The target is a bacterial nitroreductase.

Target sequence: MNFQEILERRQSCRSFDFEKKIEDQKLQRVLDAARLAPSACNAQPYELFVAQGAVAEAVAKTRAIGMNKFMEQCNTFIILSEDSYNLLAKIGAQIQSKHYKSIDIGIAAAHIVLAAAAEGLETCIIGAFSEKKLQEILHTHNKITLIIAIGYGSEQNILREKQRKPFNELIKYLR

Starting minibinder sequence: GNFDDPNDTEDERLEKFKALILEYAAVAKEIHDVYTSAAARRYHELFLQIMPYAAAYEDDPEFIAAGEELFAEADKYENFD

Predicted structure:
């Protein structure tokens, strides 16, 4: 599969096959792709949790009220958390550090979802969940930024057309 | 996230939560019918207004019941990437 095909295949899947497990080597390659993501000052200011089995079932129940019911169909989640390390003690530097962590986590998440598409897997990035309950499940006090559902699509899963702004609305050349 | 009015009662917050979700579902339908940047921005703004209620009342039976009922309509139209 060439890179253009990976870009087009990757979508936010909302219909998963709970019974079909990801092969360990495929999941390992997806996680290795996350490790190749760039970060500000190469700080890699995040931690990834991989939830499977009973832990995945608990993660699915952290969905926000009424939202993301499809999480109940998912058997594997990758959870992206900020690390606890504070490079700078000053208050202003702490605020800037949180901003860069969010950017770095977004880049790592992009590597995960593209690598998953290259492996024939489906994903969905989830930003609405009970952080408090998830922190309890993971035994962490750190900020939880994203959940990524990862697995095989169900028979109801279809590749959807991507709705995007016109090129000239999104992109401005300055010469 | 803070609420619009810190003096709102829990019942007033519940009604605001419901109203936000109903508008969210209507905008989801609008985007499903015809995508526009304005509708997508409004949808995102509504999402950001809903989440503080969802977080603060995540264990409240009335908010849970309202959310489960009312988000079902938005789900019918959700076809985003």
């Amino acid at each position: 599969m060439n890179f253009q095909e990976i870009l087009e295949r990757r979508q936010s899947c909302r219909s998963f096959d709970f019974e079909k497990k990801i092969e360990d080597q495929k999941l390992q390659r997806v996680l290795d792709a996350a490790r190749l993501a760039p970060s500000a000052c190469n700080a890699q200011p995040y931690e990834l949790f991989v939830a499977q089995g009973a832990v995945a079932e608990a993660v699915a129940k952290t969905r926000a009220i009424g939202m993301n019911k499809f999480m109940e169909q998912c058997n594997t989640f990758i959870i992206l958390s900020e690390d606890s390390y504070n490079l700078l003690a000053k208050i202003g530097a702490q605020i800037q550090s949180k901003h860069y962590k969010s950017i770095d986590i977004g880049i790592a998440a992009a590597h995960i979802v593209l690598a998953a598409a290259a492996e024939g897997l489906e994903t969905c990035i989830i930003g609405a969940f009970s952080e408090k309950k998830l922190q309890e499940i993971l035994h962490t006090h750190n900020k939880i930024t994203l959940i990524i559902a990862i697995g095989y699509g169900s028979e109801q899963n279809i590749l959807r057309e991507k709705q995007r702004k016109p090129f000239n609305e999104l992109i401005k050349y300055l010469r | 996230g803070n609420f619009d009015d810190p003096n709102d009662t829990e019942d007033e917050r519940l009604e605001k939560f419901k109203a936000l979700i109903l508008e969210y579902a209507a905008v989801a339908k609008e985007i499903h019918d015809v995508y526009t940047s304005a509708a997508a921005r409004r949808y995102h703004e509504l999402f950001l207004q809903i989440m503080p209620y969802a977080a603060a009342y995540e264990d409240d039976p009335e908010f849970i019941a309202a959310g489960e009922e009312l988000f079902a309509e938005a789900d019918k139209y959700e076809n985003f990437d």

Every structure and outcome here is a computed prediction, and no binding has been measured.

## Step 1: Positions 58 and 80

What the binder swaps Glu58Met and Phe80Val do to predicted binding is weaken it sharply. Glu58 hydrogen-bonds to the target's Ser130, and the Phe80 backbone to its Arg14 and Arg160. Methionine cannot replace a carboxylate in such a bond, but the variant has no reliable pose, so the cause stays open. The starting sequence remains the working design.

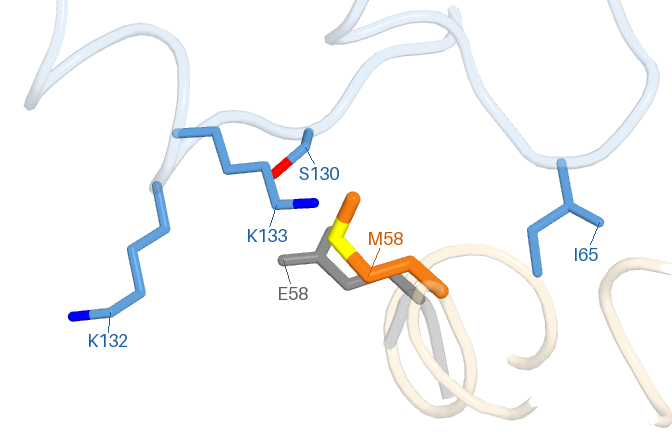
Glu58Met near target Ser130 and Lys133, with the old side chain gray, the new one orange and target residues blue. Only one of the repeated predictions is pictured each time, with dashes for its possible hydrogen bonds; the discussion ignores those that don't recur across predictions.

## Step 2: Position 54

Here's the takeaway for Ala54Gln: predicted binding improves. Alanine, in the binder's second helix, only grazes the target's Ile65. Glutamine packs against both Ala64 and Ile65 and hydrogen-bonds to the Ile65 backbone. Its length and polar tip probably suit this target loop, which offers both nonpolar surface and backbone partners. The swap joins the working design.

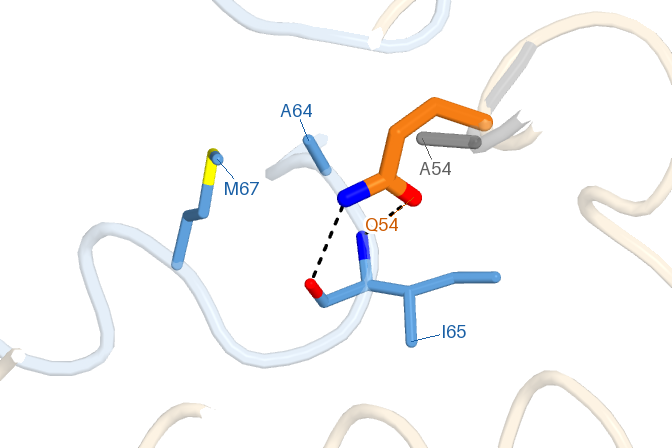
Ala54Gln beside target Ala64, Ile65 and Met67.

## Step 3: Positions 2 and 54

Asn2Leu with Gln54Arg is likely a major setback. Asn2 has no stable contact to lose, whereas Gln54 grips the target's Ala64 and Ile65. A longer, positively charged arginine may fit poorly there, though without a trustworthy pose that is a guess. Neither swap is kept.

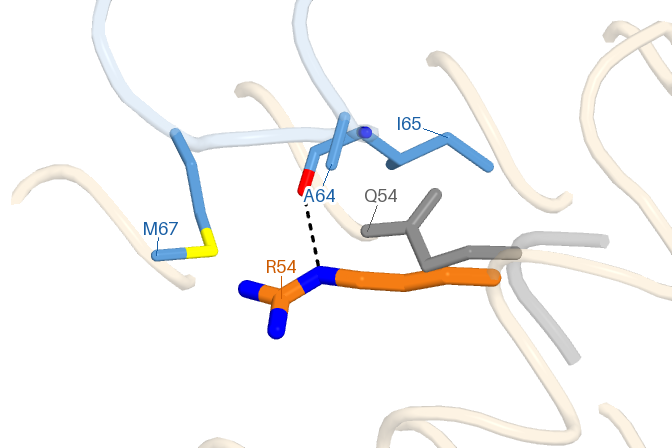
Gln54Arg beside target Ala64, Ile65 and Met67.

## Step 4: Positions 35 and 63

Were the binder to take on Tyr35Arg and Phe63Met, the expected result would be a loss of binding. Loop position 35 still packs against the target's Gln163, and position 63 in the third helix still just brushes its Ile65. Binder Asn79 stops packing on target Arg160, but the contacts offer no clear explanation. Both swaps are dropped.

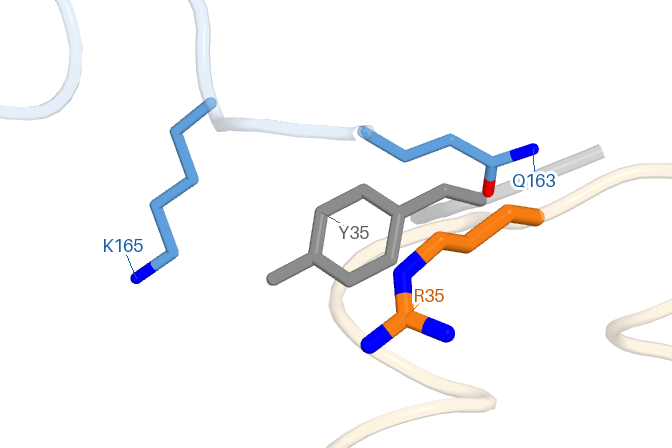
Tyr35Arg near target Gln163 and Lys165.

## Step 5: Positions 17 and 31

What Phe17Trp and Ile31Val, both in the first helix, do to predicted binding is strengthen it. Phe17 makes no lasting contact, but the larger tryptophan reaches the target's Ile65. Position 31 skims target Gln163 either way. Binder Glu68 also gains packing on Ile65, while Phe71 loses it. The new hydrophobic contact from tryptophan is a plausible cause, though it is not isolated. Both swaps carry forward.

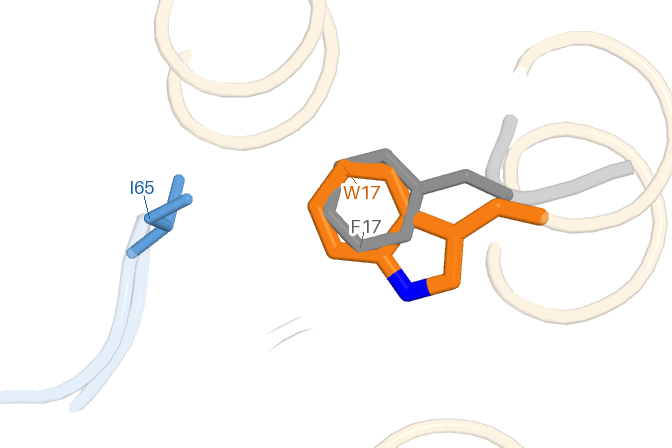
Phe17Trp beside target Ile65.

## Step 6: Positions 24, 64, 68 and 81

Here's the takeaway for Tyr24Thr, Ile64Val, Glu68Ala and Asp81Phe: predicted binding deteriorates badly. Glu68, in the third helix, forms salt bridges with the target's Arg63 and Lys69 and a hydrogen bond to its Gly66 backbone. The terminal Asp81 bridges to target Arg10 and Arg164 and hydrogen-bonds to Ser12. Alanine and phenylalanine lose all these bonds, probably the main cost. Thr24 gives up a faint touch on target Met67, while Val64 still packs on Ile65. The working design stands.

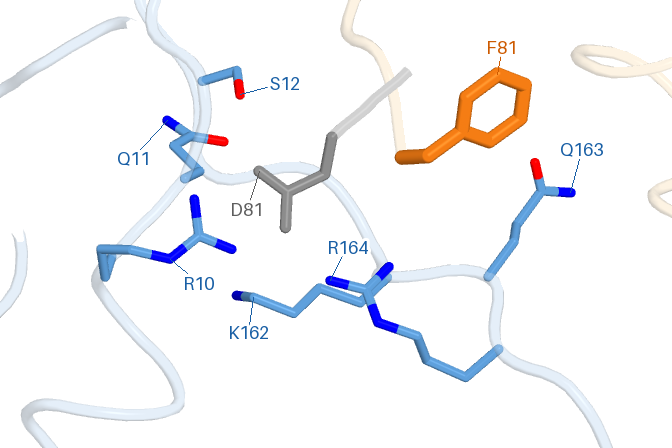
Asp81Phe among target Arg10, Ser12 and Arg164.

## Step 7: Positions 17, 31, 35 and 80

The set Trp17Met, Val31Gln, Tyr35Trp and Phe80Asn is likely a setback. Methionine loses tryptophan's packing on the target's Ile65, and binder Ser37 loses its hydrogen bond to target Glu169. These losses may outweigh Trp35 reaching target Lys165 and the Asn80 backbone adding a bond to Arg160. Position 31 remains marginal. None is adopted.

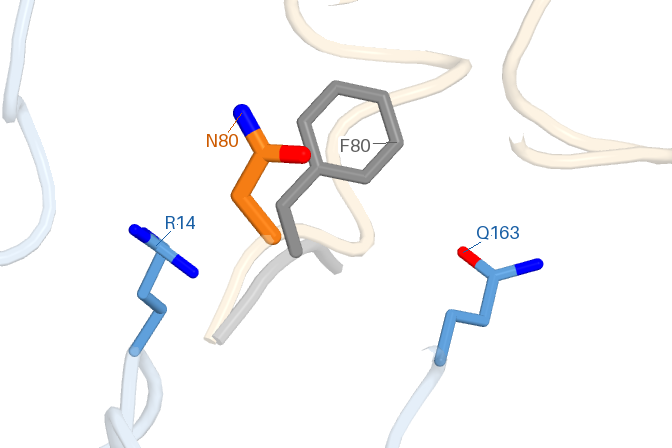
Phe80Asn near target Arg14 and Gln163.

## Step 8: Position 47

Were the binder to take on Phe47Trp, the expected result would be essentially no change in binding. Phenylalanine, in the second helix, packs on the target's Met67 and Ala128. Tryptophan meets these and Gly127 only lightly, while binder Glu78 gains a salt bridge to target Arg160. The effects may cancel, and Phe47 stays.

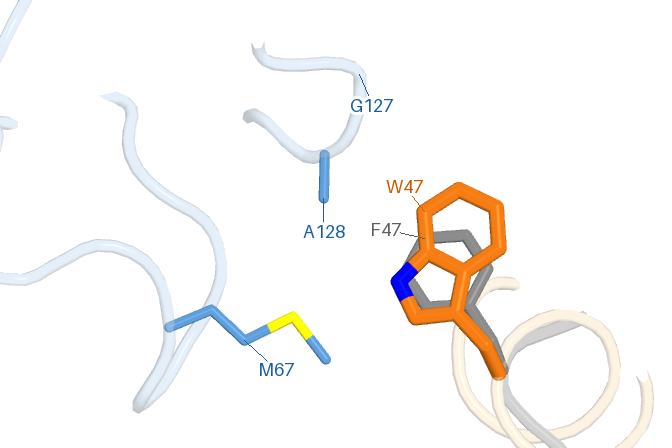
Phe47Trp beside target Met67, Gly127 and Ala128.

## Step 9: Positions 35, 51, 68 and 81

What Tyr35Gln, Met51Leu, Glu68Lys and Asp81Ser do to predicted binding is weaken it. Lys68 brings positive charge toward the target's Arg63 and Lys69, and both salt bridges vanish. Ser81 holds only a backbone bond to target Arg10. Leu51 trades packing on target Met67 for Ala128, and Gln35 stays against Gln163. Losing both acids again seems the likeliest cause, and the set is discarded.

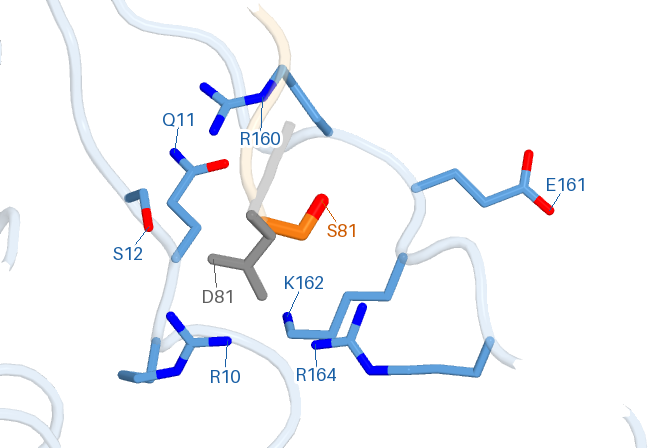
Asp81Ser among target Arg10, Ser12 and Arg164.

## Step 10: Position 81

Here's the takeaway for Asp81Gln: predicted binding holds about steady. The salt bridges to the target's Arg10 and Arg164 go, but glutamine hydrogen-bonds to Gln163 and Arg164 and packs on Lys162 and Gln163. Binder Asp75 and Glu78 also gain salt bridges to target Arg14 and Arg160, respectively. Charge at 81 thus seems dispensable when other polar contacts compensate. The working design keeps Asp81.

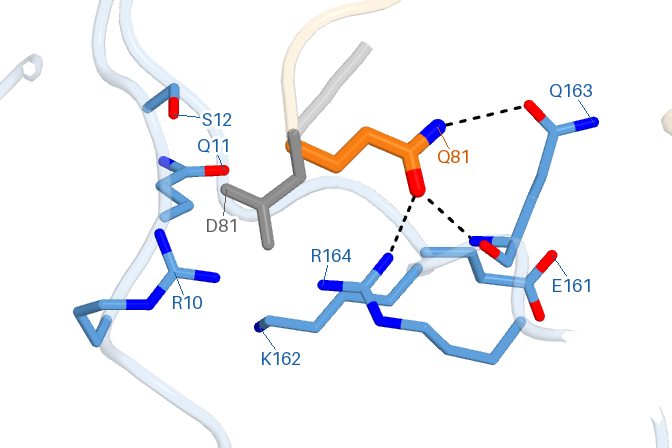
Asp81Gln among target Arg10, Lys162, Gln163 and Arg164.

## Step 11: Positions 51, 58, 71 and 80

Together, Met51Leu, Glu58Asp, Phe71Ile and Phe80Leu are likely a severe setback. Asp58 keeps the hydrogen bond to the target's Ser130, and Ile71 still packs on its Gly66 and Met67. Leu51 again shifts from target Met67 to Ala128, and position 80 loses its backbone bond to Arg14. Smaller side chains may fill the interface less well, but these modest changes hardly explain so large a drop. None carries forward.

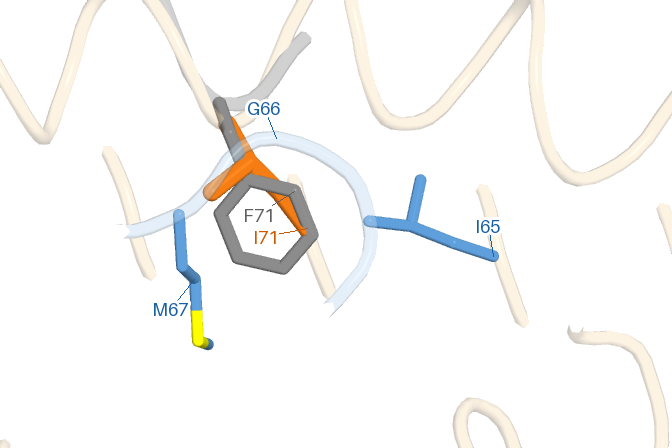
Phe71Ile beside target Ile65, Gly66 and Met67.

## Step 12: Positions 35 and 68

Were the binder to take on Tyr35Val and Glu68Asp, the expected result would be a large loss of binding. Val35 still packs on the target's Gln163. Aspartate keeps glutamate's charge but is one carbon shorter, and it loses the salt bridges to target Arg63 and Lys69 and the bond to the Gly66 backbone. Reach appears to matter as well as charge, although the valine may contribute. Both are dropped.

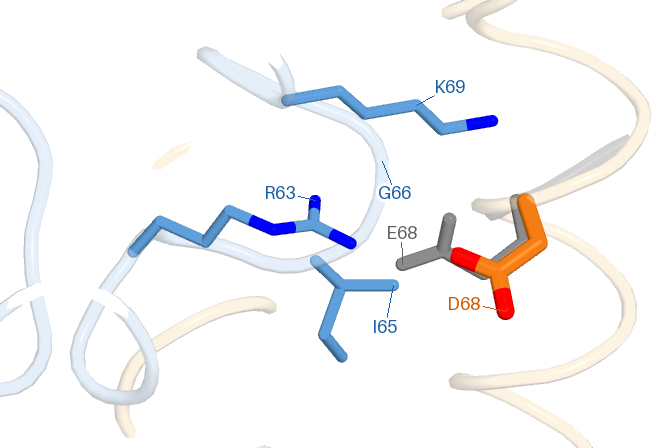
Glu68Asp near target Arg63, Gly66 and Lys69.

## Step 13: Positions 54 and 78

What Gln54Phe and Glu78Ile do to predicted binding is weaken it. Phenylalanine extends its packing to the target's Met67 and Ala128 but cannot hydrogen-bond to the Ile65 backbone. It may also crowd its neighbors, since binder Met51 and Glu68 lose packing on target Met67 and Ile65, respectively. Ile78 still rests on target Arg14, now without a complementary charge. The working design is unchanged.

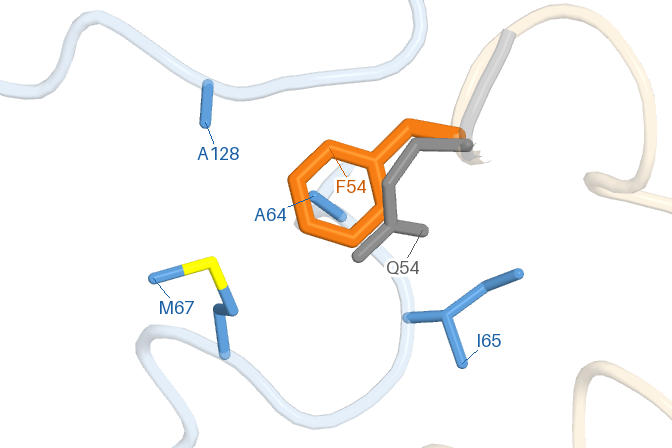
Gln54Phe among target Ala64, Ile65, Met67 and Ala128.

## Step 14: Positions 47 and 59

Here's the takeaway for Phe47Tyr and Asp59Trp: predicted binding deteriorates. Tyrosine preserves the packing on the target's Met67 and Ala128. In the loop after the second helix, tryptophan replaces a salt bridge to target Lys133 with packing alone. The lost charge pair is the more visible suspect, though tyrosine's hydroxyl could carry its own cost. Neither is retained.

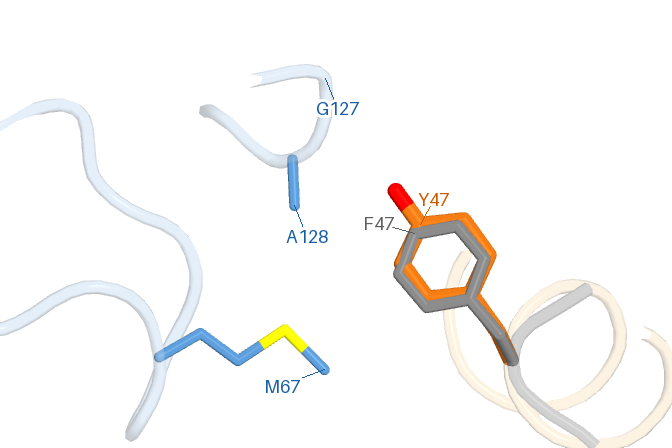
Phe47Tyr beside target Met67, Gly127 and Ala128.

## Step 15: Positions 67 and 81

Gly67Gln with Asp81Gln is likely a major setback, and it yields no dependable pose. Asp81Gln alone was neutral on this same working design, so suspicion falls on Gly67Gln or the pairing. The binder's Gly67, in the third helix, lies just against the target's Ile65 and Gly66, where there may be no room for a side chain. The pair is set aside.

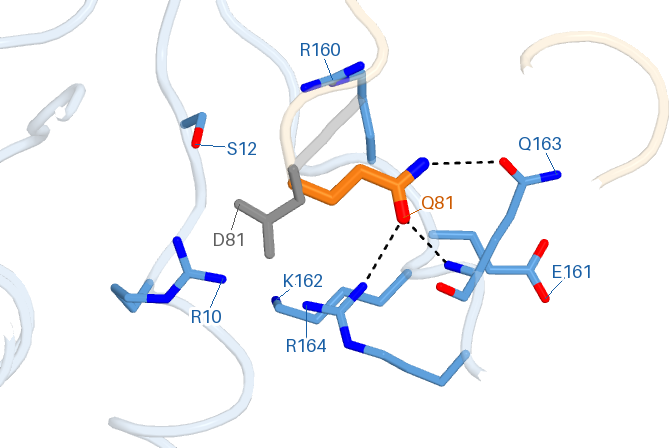
Asp81Gln near target Arg10, Gln163 and Arg164.

## Step 16: Positions 34, 47, 50 and 79

Were the binder to take on Val34Gly, Phe47Trp, Ile50Leu and Asn79Asp, the expected result would be an improvement in binding. Trp47 now packs properly on the target's Met67, Gly127 and Ala128. Gly34 makes no steady contact, and Leu50, like isoleucine, only grazes Met67. Asp79 keeps the backbone bond to target Arg160 and adds negative charge in a basic region.

Elsewhere, binder Phe71 regains target Ile65, and Asp81 adds a salt bridge to Lys162 and a backbone bond to Gln163, while Ser37 lets go of Glu169. Since Phe47Trp alone was neutral, the gain seems to need at least one companion swap. All four enter the working design.

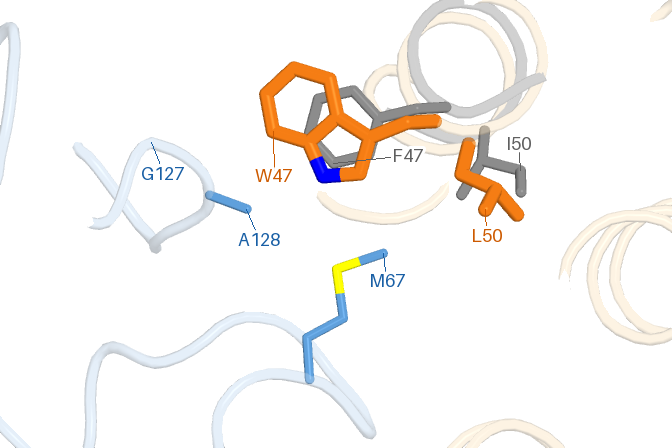
Phe47Trp and Ile50Leu near target Met67, Gly127 and Ala128.

## Step 17: Position 80

What Phe80Val does to predicted binding is leave it about as is. Its backbone bond to the target's Arg160 fades to a light touch, and binder Glu78 loses a backbone bond to target Arg14. The ring seems dispensable, which hints that Glu58Met drove the loss in step 1, although the background differed. Phe80 stays.

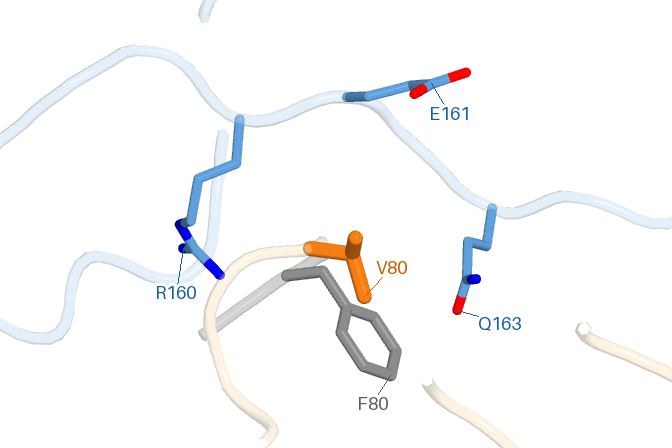
Phe80Val near target Arg160, Glu161 and Gln163.

## Step 18: Positions 24, 58, 67 and 80

Here's the takeaway for Tyr24Gln, Glu58Phe, Gly67Asn and Phe80Arg: predicted binding deteriorates steeply, and no credible pose emerges. The swaps remove the tyrosine now packing on the target's Met67 and the glutamate bonded to Ser130. They also add bulk beside target Gly66 and positive charge near Arg160. Any of these could be responsible, and none is kept.

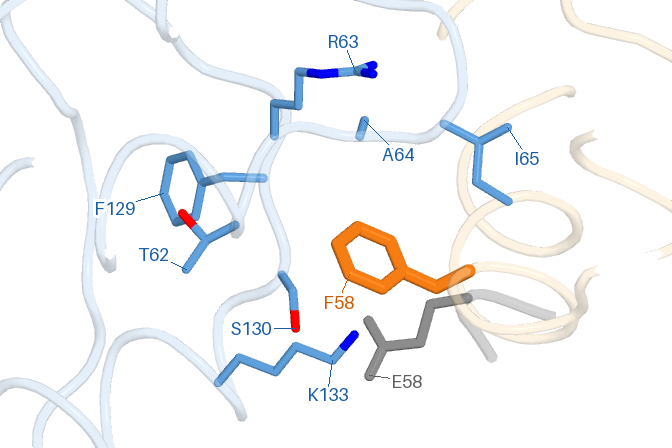
Glu58Phe, with the variant laid onto the earlier design's pose, near target Ser130 and Lys133.

## What the predictions favor

The best design comes from step 16 and is predicted to bind far better than the start, with a confidently modelled interface. It carries Phe17Trp, Ile31Val, Val34Gly, Phe47Trp, Ile50Leu, Ala54Gln and Asn79Asp.

Final sequence: GNFDDPNDTEDERLEKWKALILEYAAVAKEVHDGYTSAAARRYHELWLQLMPYQAAYEDDPEFIAAGEELFAEADKYEDFD

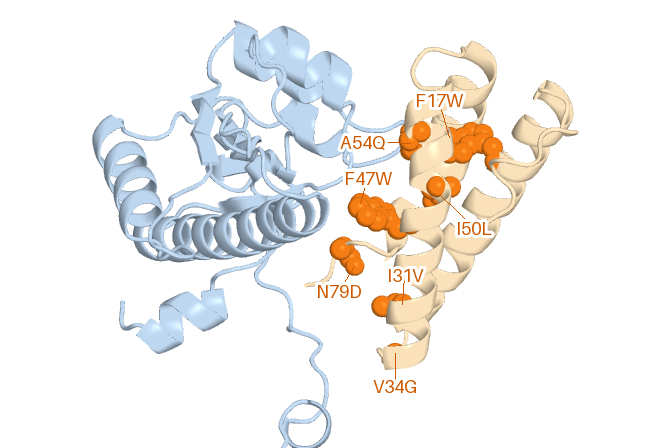
The final complex, with the target pale blue, the binder pale orange and side chains that differ from the start as orange spheres.

The predictions favor hydrophobic cover for the target's Ile65 to Met67 loop and nearby Ala128, supplied by binder Trp17, Tyr24, Trp47, Met51, Ile64 and Phe71. The best-isolated gain is Gln54, which combines packing with a hydrogen bond to that loop's backbone.

Around this patch, they favor acids: binder Glu68 reaching target Arg63 and Lys69, Asp59 facing Lys133, and Glu58 bonding to Ser130. The binder's tail meets the target's Arg10, Arg14 and Arg160 to Arg164, partly through backbone bonds, and it tolerates valine at 80 or glutamine at 81.

The changes to avoid, all inferred from combined swaps, are shortening or reversing the acid at 68, replacing Glu58, Asp59 or Tyr35, adding a side chain at Gly67, and putting arginine or phenylalanine at 54.